# Fitting a nanobody to an ACT domain

The starting design, a nanobody of 113 residues, lies across the strands of an ACT domain-containing protein from unclassified Elusimicrobiota. All structures and binding outcomes here are computed, not measured.

Target: MATQKKECYRTSIVFSLKDKVGALLSALKSFKKYRINLTRIVSRPDINKEWEYIFFIEIEGKKDSPNVKKALSELKSNTCSIYVLGTYPLKIV

Starting design: QVQLQESGGGLVQAGGSLRLSCAASGNSDALYFAGWYRQAPGKEREFVAAIFGSSFIVYADSVKGRFTISRDNAKNTVYLQMNSLKPEDTAVYYCASSGGDYWGQGTQVTVSS

In silico complex, binder last:
């Protein structure tokens, strides 16, 4: 008998934004649109690029799932740069 | 394709220290965005630390002040210096990089009381 289990995953991401009003909200609208929960957000000024901030986030979901892929594509269009560290499982029950 | 090799784990008493290494082969830029994660038996895998570029570093709250992540670009290696170790730090530790599909096989850290 096949049992479907939903594995819980998180994806760690870094992106950079210019220091402008509403930049973070605009960059994160895609996660709300695709109903993706953020589980961590940390930011720091970019010491190498005046007027930019670097953000590290973790989201619920796999980087390759359809809704996460769509969200990341839209995030790319709203950021100066974006890097995905990878997807990791939390626990398989 | 990039391969990651963790090392430096072992058995240590509470209060002790260990230094983990994550060496990347192949691509010299593989560790520009790198991180450490850990998983204890029966527990969720959790984020420990990440380093991006030259100076952007993030720690999980549970390890702040005790663990230090660093990178040696010349050796293509990321380190996790673990001080003031506690039994709850017992886990398999995994290195990850943004350029790789692998997380490595992990290195076991066991902290005895």
């Amino acid at each position: 008998m096949a049992t479907q289990k939903k594995e819980c995953y998180r994806t760690s991401i870094v992106f950079s934004l210019k220091d402008k009003v509403g930049a973070l909200l605009s960059a994160l609208k895609s996660f709300k649109k695709y109903r993706i929960n953020l589980t961590r957000i940390v930011s720091r000024p970019d010491i190498n690029k005046e007027w930019e901030y670097i953000f590290f986030i973790e989201i619920e979901g796999k980087k390759d799932s359809p809704n996460v892929k769509k969200a990341l594509s839209e995030l790319k269009s709203n950021t100066c740069s974006i890097y995905v560290l990878g997807t990791y499982p939390l626990k398989i029950v | 394709q990039v391969q990651l090799q963790e090392s430096g784990g072992g058995l240590v008493q509470a209060g002790g220290s260990l230094r983990l290494s994550c060496a990347a082969s192949g691509n010299s830029d593989a560790l520009y965005f790198a991180g450490w994660y850990r998983q204890a038996p029966g527990k969720e895998r959790e984020f420990v630390a990440a380093i991006f570029g030259s100076s952007f570093i993030v720690y999980a709250d549970s390890v702040k002040g005790r663990f230090t992540i660093s990178r040696d670009n010349a050796k293509n290696t990321v380190y996790l210096q673990m001080n003031s170790l506690k039994p709850e730090d017992t886990a398999v530790y995994y290195c990850a990089s943004s350029g790789g599909d692998y997380w490595g096989q992990g290195t076991q850290v066991t902290v005895s009381s």

Numbering is sequential along each chain rather than by an antibody scheme. The binder's CDR1 and CDR2 loops cover a hydrophobic patch formed by target Val14, Ile54, Phe56 and Tyr83. Its framework residues Tyr37, Arg45 and Trp103 gather around target Tyr88. Each variant changes the running best, initially this design.

## The hydrophobic patch and its borders

Binder Phe33 spreads over target residues including Val14, Phe56 and Tyr83, Phe52 meets Val14, Ile54 and Tyr83, and Asp101 has no steady partner. Is F33V + F52W + D101E worse at binding? No, it is predicted to be better, and becomes the running best. Val33 keeps only Tyr83, Trp52 adds target Phe15 and Ser81, and Glu101 forms a salt bridge with target Lys63. The broader ring and longer acid may both contribute.

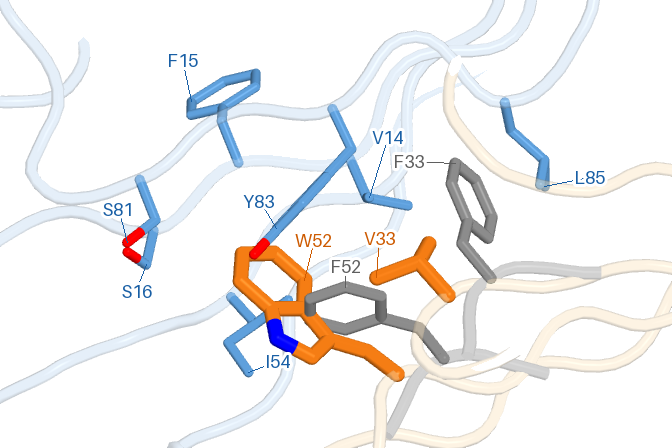
F52W and F33V near target Val14, Ile54 and Tyr83, with old side chains gray, new ones orange and target residues blue. Only one of the repeated predictions is pictured each time, with dashes for its possible hydrogen bonds; only those that persist from model to model count as bonds in the text.

Binder Ser55 hydrogen-bonds to target Asp46 and Asn48, Ala96 grazes Leu85, and Ser98 rests on Tyr83. Following S55D + A96L + S98N, how does binding compare? It is predicted to be far worse, with no reliable pose. Placing an acid beside Asp46 may cause repulsion.

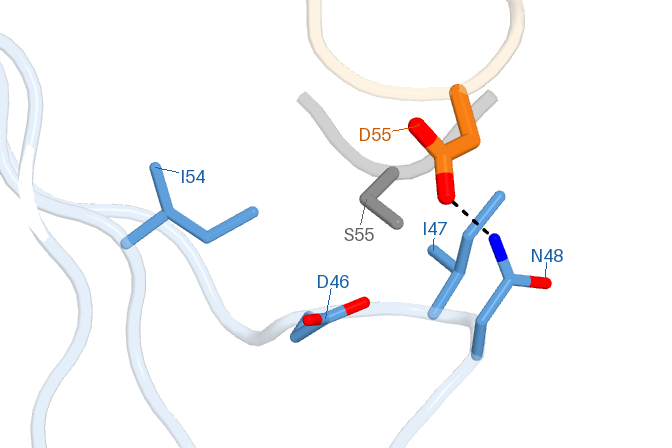
S55D beside target Asp46 and Asn48.

Binder Trp52 spans the patch, and Ser54 hydrogen-bonds to target Asn48. Is binding lost with W52V + S54D? Yes, predicted binding declines. Val52 reaches only target Val14, and Asp54 finds no lasting partner. Binder Tyr32 settles on Tyr83, apparently too little compensation.

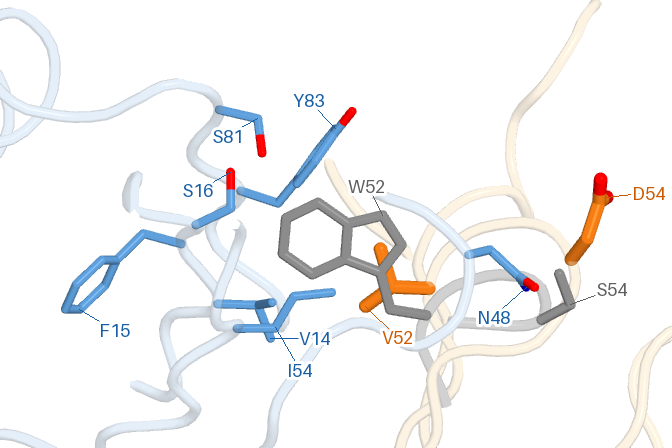
W52V and S54D near target Val14, Asn48 and Tyr83.

Binder Gly35 and Ala96 skim target Leu85, while Ser98 lies on Tyr83. Does G35V + A96G + S98D help or hurt? It hurts badly in the prediction, leaving no dependable pose. Valine may crowd the space glycine leaves, or aspartate may suit its hydrophobic neighbors poorly.

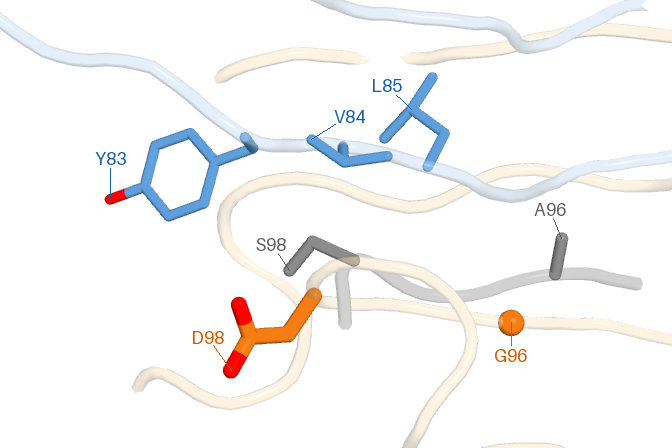
S98D and A96G by target Tyr83, Val84 and Leu85.

Binder Trp52 and Ser98 share target Tyr83, and Glu101 pairs with Lys63. Is there any benefit from W52F + S98G + E101D? None, as predicted binding falls sharply. Phe52 keeps only target Val14, Gly98 leaves Tyr83, and binder Gln39 loses target Lys91 and Val93. Asp101 retains the salt bridge, so lost packing is the likelier cause.

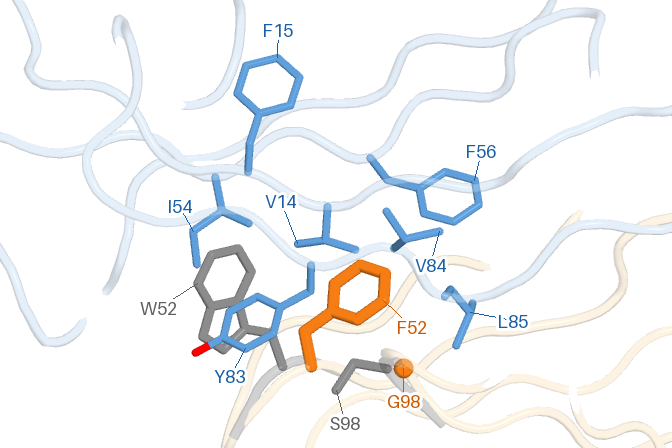
W52F and S98G near target Val14, Ile54 and Tyr83.

Binder Val33 touches target Tyr83, Ser55 bonds to Asp46 and Asn48, and Gly100 brushes Leu85. Is V33G + S55R + G100Y worse than the running best? Yes, far worse by prediction. With no trustworthy pose, contacts cannot show which change is responsible.

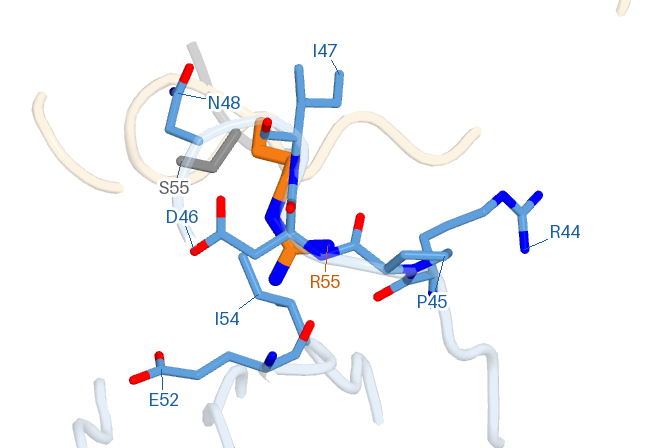
S55R near target Asp46, Asn48 and Glu52, with the variant laid onto the earlier design's pose.

Binder Tyr32 lightly touches target Tyr83, which Val33 and Trp52 also contact. After Y32R + V33Y + W52F, how does the binder fare? Its computed binding is much weaker, and its placement uncertain. Shrinking residue 52 and enlarging residue 33 may spoil their shared fit around Tyr83.

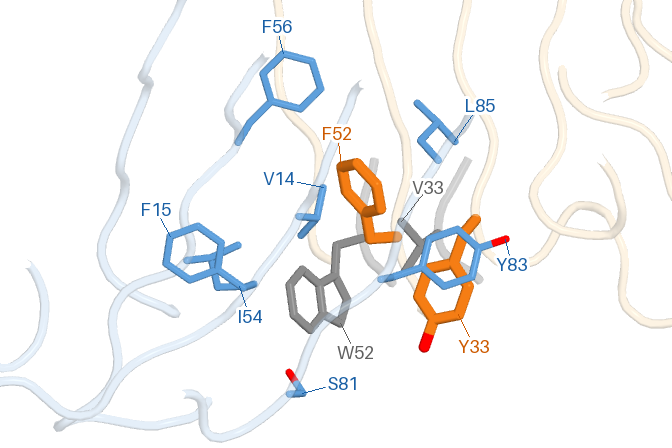
W52F and V33Y near target Val14, Phe56 and Tyr83.

## The strand from target Tyr83 to Leu85

Binder Tyr32 grazes target Tyr83, Ser98 rests against it, and Gly99 forms a backbone hydrogen bond with Val84. Does Y32I + S98R + G99K cost binding? Yes, the prediction is worse. Arg98 still meets Tyr83, but Ile32 and Lys99 hold no steady contact. Glycine can adopt backbone shapes that other residues resist, and the Val84 bond may need one.

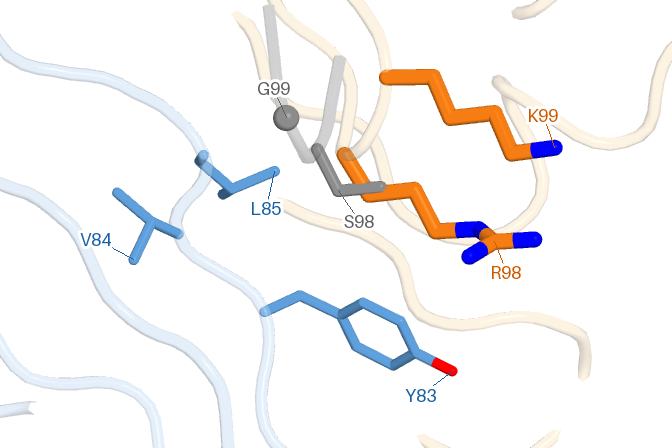
S98R and G99K along target Tyr83, Val84 and Leu85.

Binder Gly35 and Ala96 sit at the edge of target Leu85, and Gly99 bonds to Val84. Is G35Y + A96G + G99E a help or a hindrance? A severe hindrance, the prediction says, with no credible pose. Replacing two glycines with large residues may crowd the fit and strain CDR3.

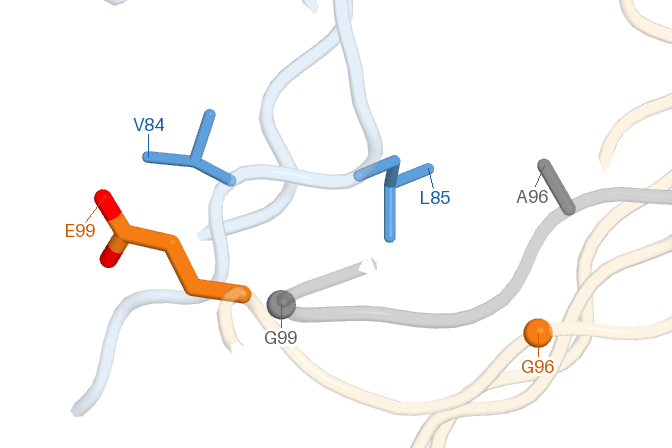
G99E and A96G beside target Val84 and Leu85.

## Across the sheet to target Lys63

Binder Val33 contacts target Tyr83, and Val58 lies against target Val42 and Phe56. Does V33H + V58F bring any benefit? No, it is a large predicted liability, and no convincing pose emerges. Either ring may be too bulky for a site that holds valine.

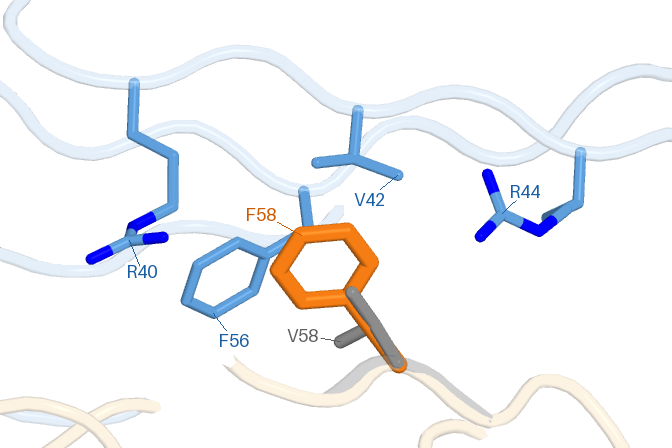
V58F near target Val42 and Phe56, with the variant laid onto the earlier design's pose.

Binder Phe56 nestles against target Arg44, Ile54 and Phe56, Ser97 skims Val84 and Leu85, and Glu101 pairs with Lys63. Is F56M + S97W + E101Q the poorer binder? Yes, by a wide computed margin, without a reliable pose. Losing a ring, adding bulk and removing a charge could each matter.

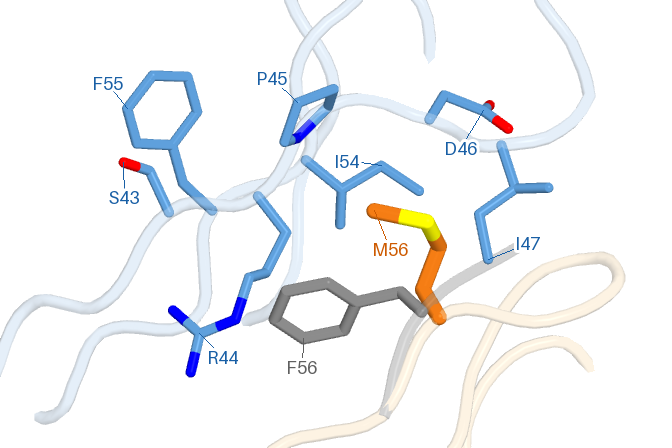
F56M near target Arg44 and Ile54, with the variant laid onto the earlier design's pose.

Binder Trp52 covers the patch, Gly99 bonds to target Val84, and Glu101 reaches Lys63. Following W52L + G99N + E101D, where does binding stand? Far below the running best, as modelled. Leu52 gives up target Phe15 and Ser81, Asn99 only grazes Val84, and binder Gln39 loses its hold. The salt bridge survives, again suggesting that the loss lies elsewhere.

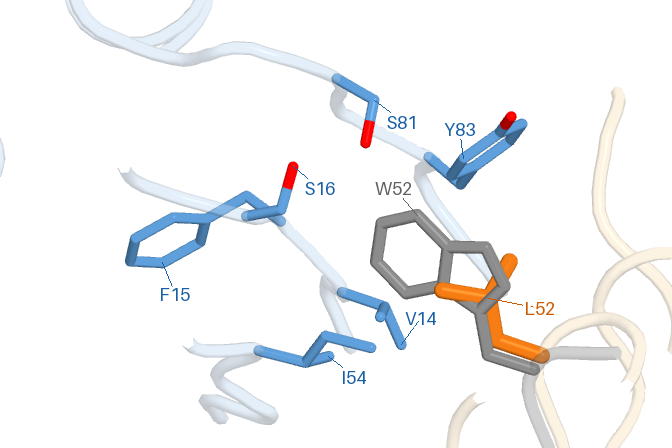
W52L near target Val14, Ile54 and Tyr83.

## The loop around target Asp46

Binder Gly35 and Ala96 border target Leu85, and Ser55 bonds to Asp46 and Asn48. Is binding lost with G35R + S55D + A96Q? Yes, predicted binding drops steeply, and no pose is dependable. Long polar side chains may fit poorly by Leu85, and Asp55 would again face an acid.

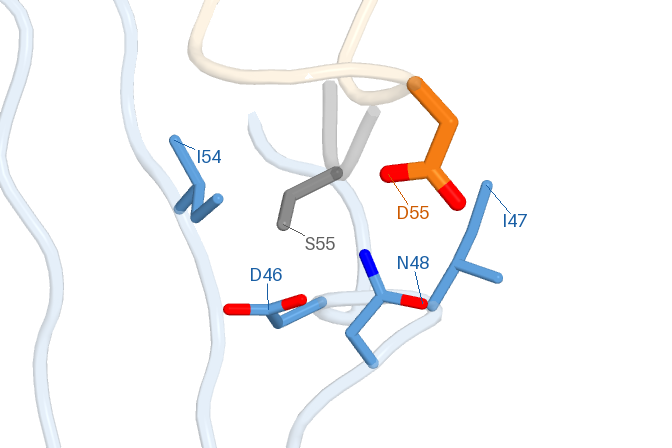
S55D by target Asp46 and Asn48, with the variant laid onto the earlier design's pose.

Binder Ser55 has those same hydrogen bonds, and Ser98 leans on target Tyr83. Does S55R + S98A help or hurt? It helps in the prediction, and becomes the running best. Arg55 forms salt bridges with target Asp46 and Glu52 and a backbone bond with Ile47, despite the like charge of nearby Lys49. Ala98 keeps Tyr83. Charge pairing plausibly explains the gain, though neither change is tested alone. The earlier loss with S55R therefore probably involves V33G or G100Y.

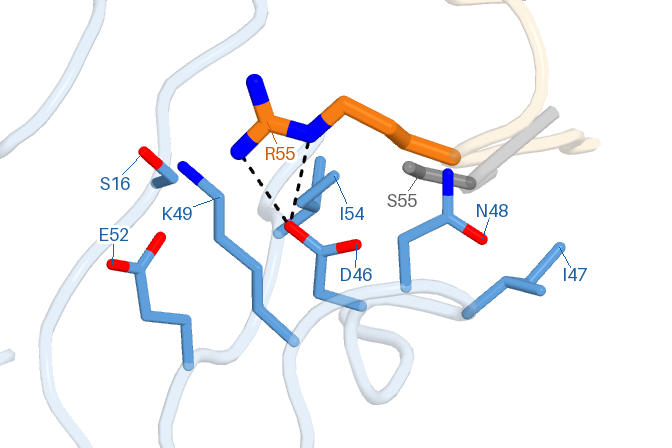
S55R among target Asp46, Ile47, Lys49 and Glu52.

Binder Phe56 sits on target Arg44, Ile54 and Phe56, while Glu101 pairs with Lys63. Is anything gained from F56S + E101D? No, predicted binding is weaker. Ser56 has no steady contact, and Asp101 keeps its bridge but lies near the like charge of target Asp64. Both the missing ring and that repulsion could contribute.

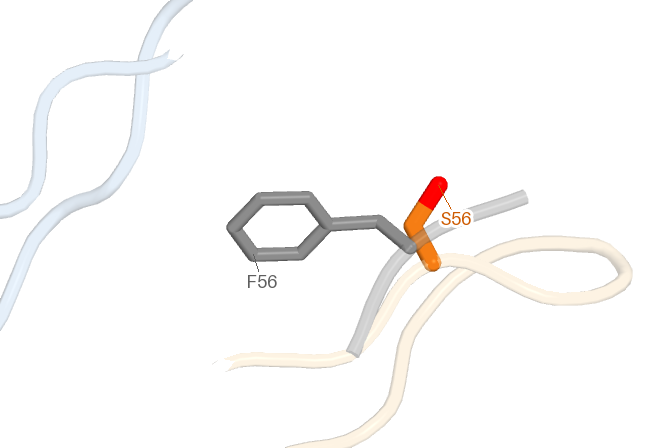
F56S, with the old binder laid onto the new pose and no target residue close enough to be drawn.

Binder Val33 touches target Tyr83, and Arg55 bridges Asp46 and Glu52. Is V33F + R55S worse at binding? Yes, far worse by computation, with no trustworthy pose. Both residues occur in the starting design, but Ser55 has already worked alongside Trp52, so Phe33 may compete with that larger ring for room.

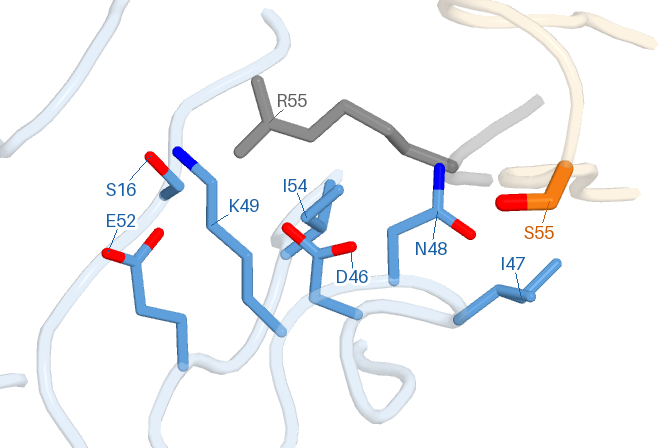
R55S near target Asp46 and Glu52, with the variant laid onto the earlier design's pose.

Binder Trp52 covers the patch, Arg55 holds target Asp46 and Glu52, and Val58 meets target Val42 and Phe56. How does W52L + R55N + V58W compare? It is expected to bind much less well. Leu52 retains only target Tyr83, and Asn55 merely brushes Asn48. Trp58 adds target Arg44 and Ile54, but seems to displace binder Phe56 from Arg44.

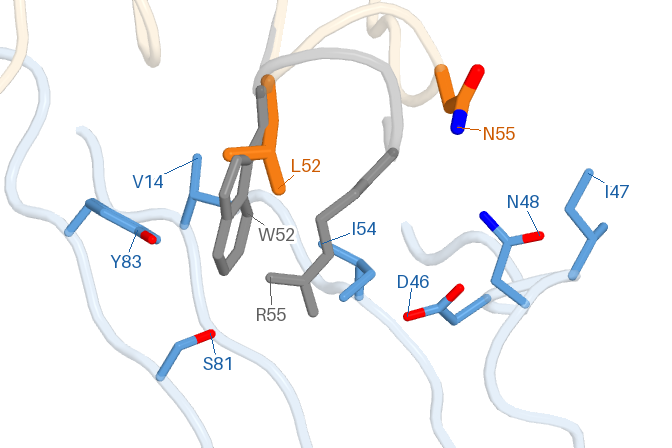
R55N and W52L near target Asp46, Asn48 and Tyr83.

## Around target Leu85 and Asn48

Binder Ala34 and Ala96 make only glancing contact with target Leu85. Does binding suffer with A34Y + A96L? Yes, heavily in the prediction. Tyr34 gains nothing, while Leu96 presses on target Leu85 and Gly86. Binder Gln39 and Gly42 lose their hydrogen bonds to target Lys91 and Val93, so the added bulk may shift the framework.

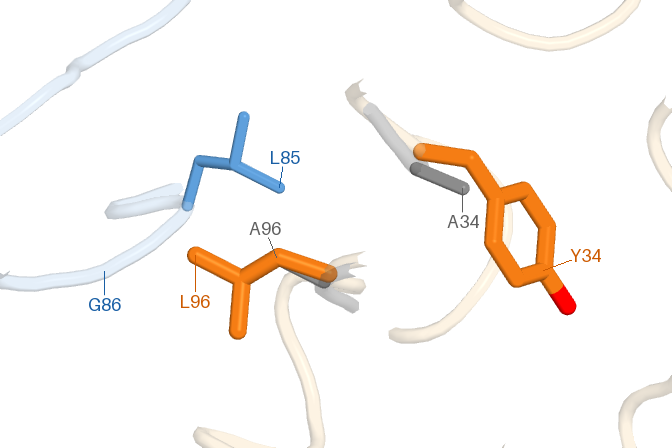
A96L and A34Y near target Leu85 and Gly86.

Binder Ser54 bonds to target Asn48, and Phe56 contacts target Arg44, Ile54 and Phe56. Is S54P + F56L helpful or harmful? Predictions make it very harmful. Pro54 lacks serine's hydroxyl and loses the bond, while Leu56 trades target Phe56 for Val14. The framework bonds to target Lys91 and Val93 also vanish, perhaps because the binder tilts.

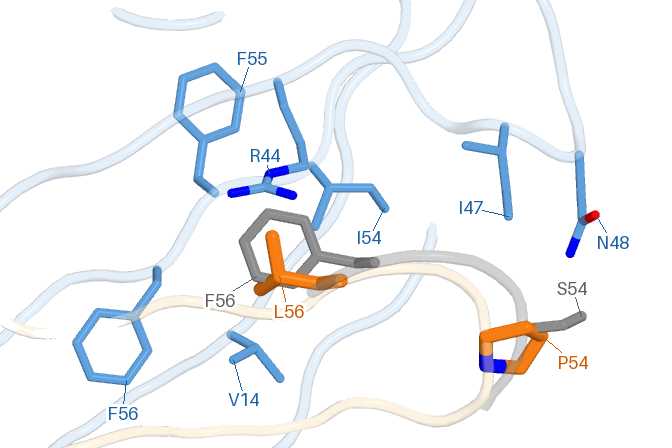
F56L and S54P near target Arg44, Asn48 and Ile54.

## What the target wants

The best design overall carries F33V + F52W + S55R + S98A + D101E. It is predicted to bind far better than the starting design, with moderate confidence in the interface.

Final design: QVQLQESGGGLVQAGGSLRLSCAASGNSDALYVAGWYRQAPGKEREFVAAIWGSRFIVYADSVKGRFTISRDNAKNTVYLQMNSLKPEDTAVYYCASAGGEYWGQGTQVTVSS

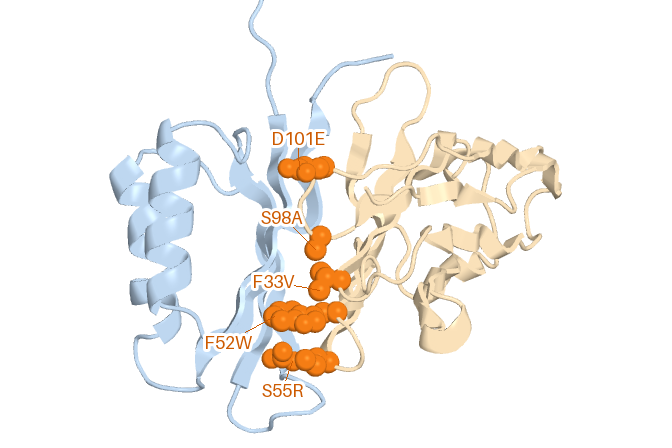
The final complex, with the target pale blue, the binder pale orange and side chains that differ from the start as orange spheres.

The predictions favor a broad aromatic, Trp52, over target Val14, Ile54 and Tyr83, with compact Val33 beside it. They favor binder Phe56 against target Arg44, Ile54 and Phe56, flanked by Val58. At the edges, they favor Arg55 facing target Asp46 and Glu52, Ser54 bonding to Asn48, and Glu101 facing Lys63. Along target Tyr83 to Leu85, small binder residues fare best, including Gly35, Ala96, Ala98 and Gly99, while the framework holds target Tyr88, Lys91 and Val93.

The predictions disfavor smaller side chains at binder positions 52 and 56, an acid at 55, rings at 33 or 58 in the improved design, and bulk near target Leu85. Because every variant combines changes, each of these preferences is an inference.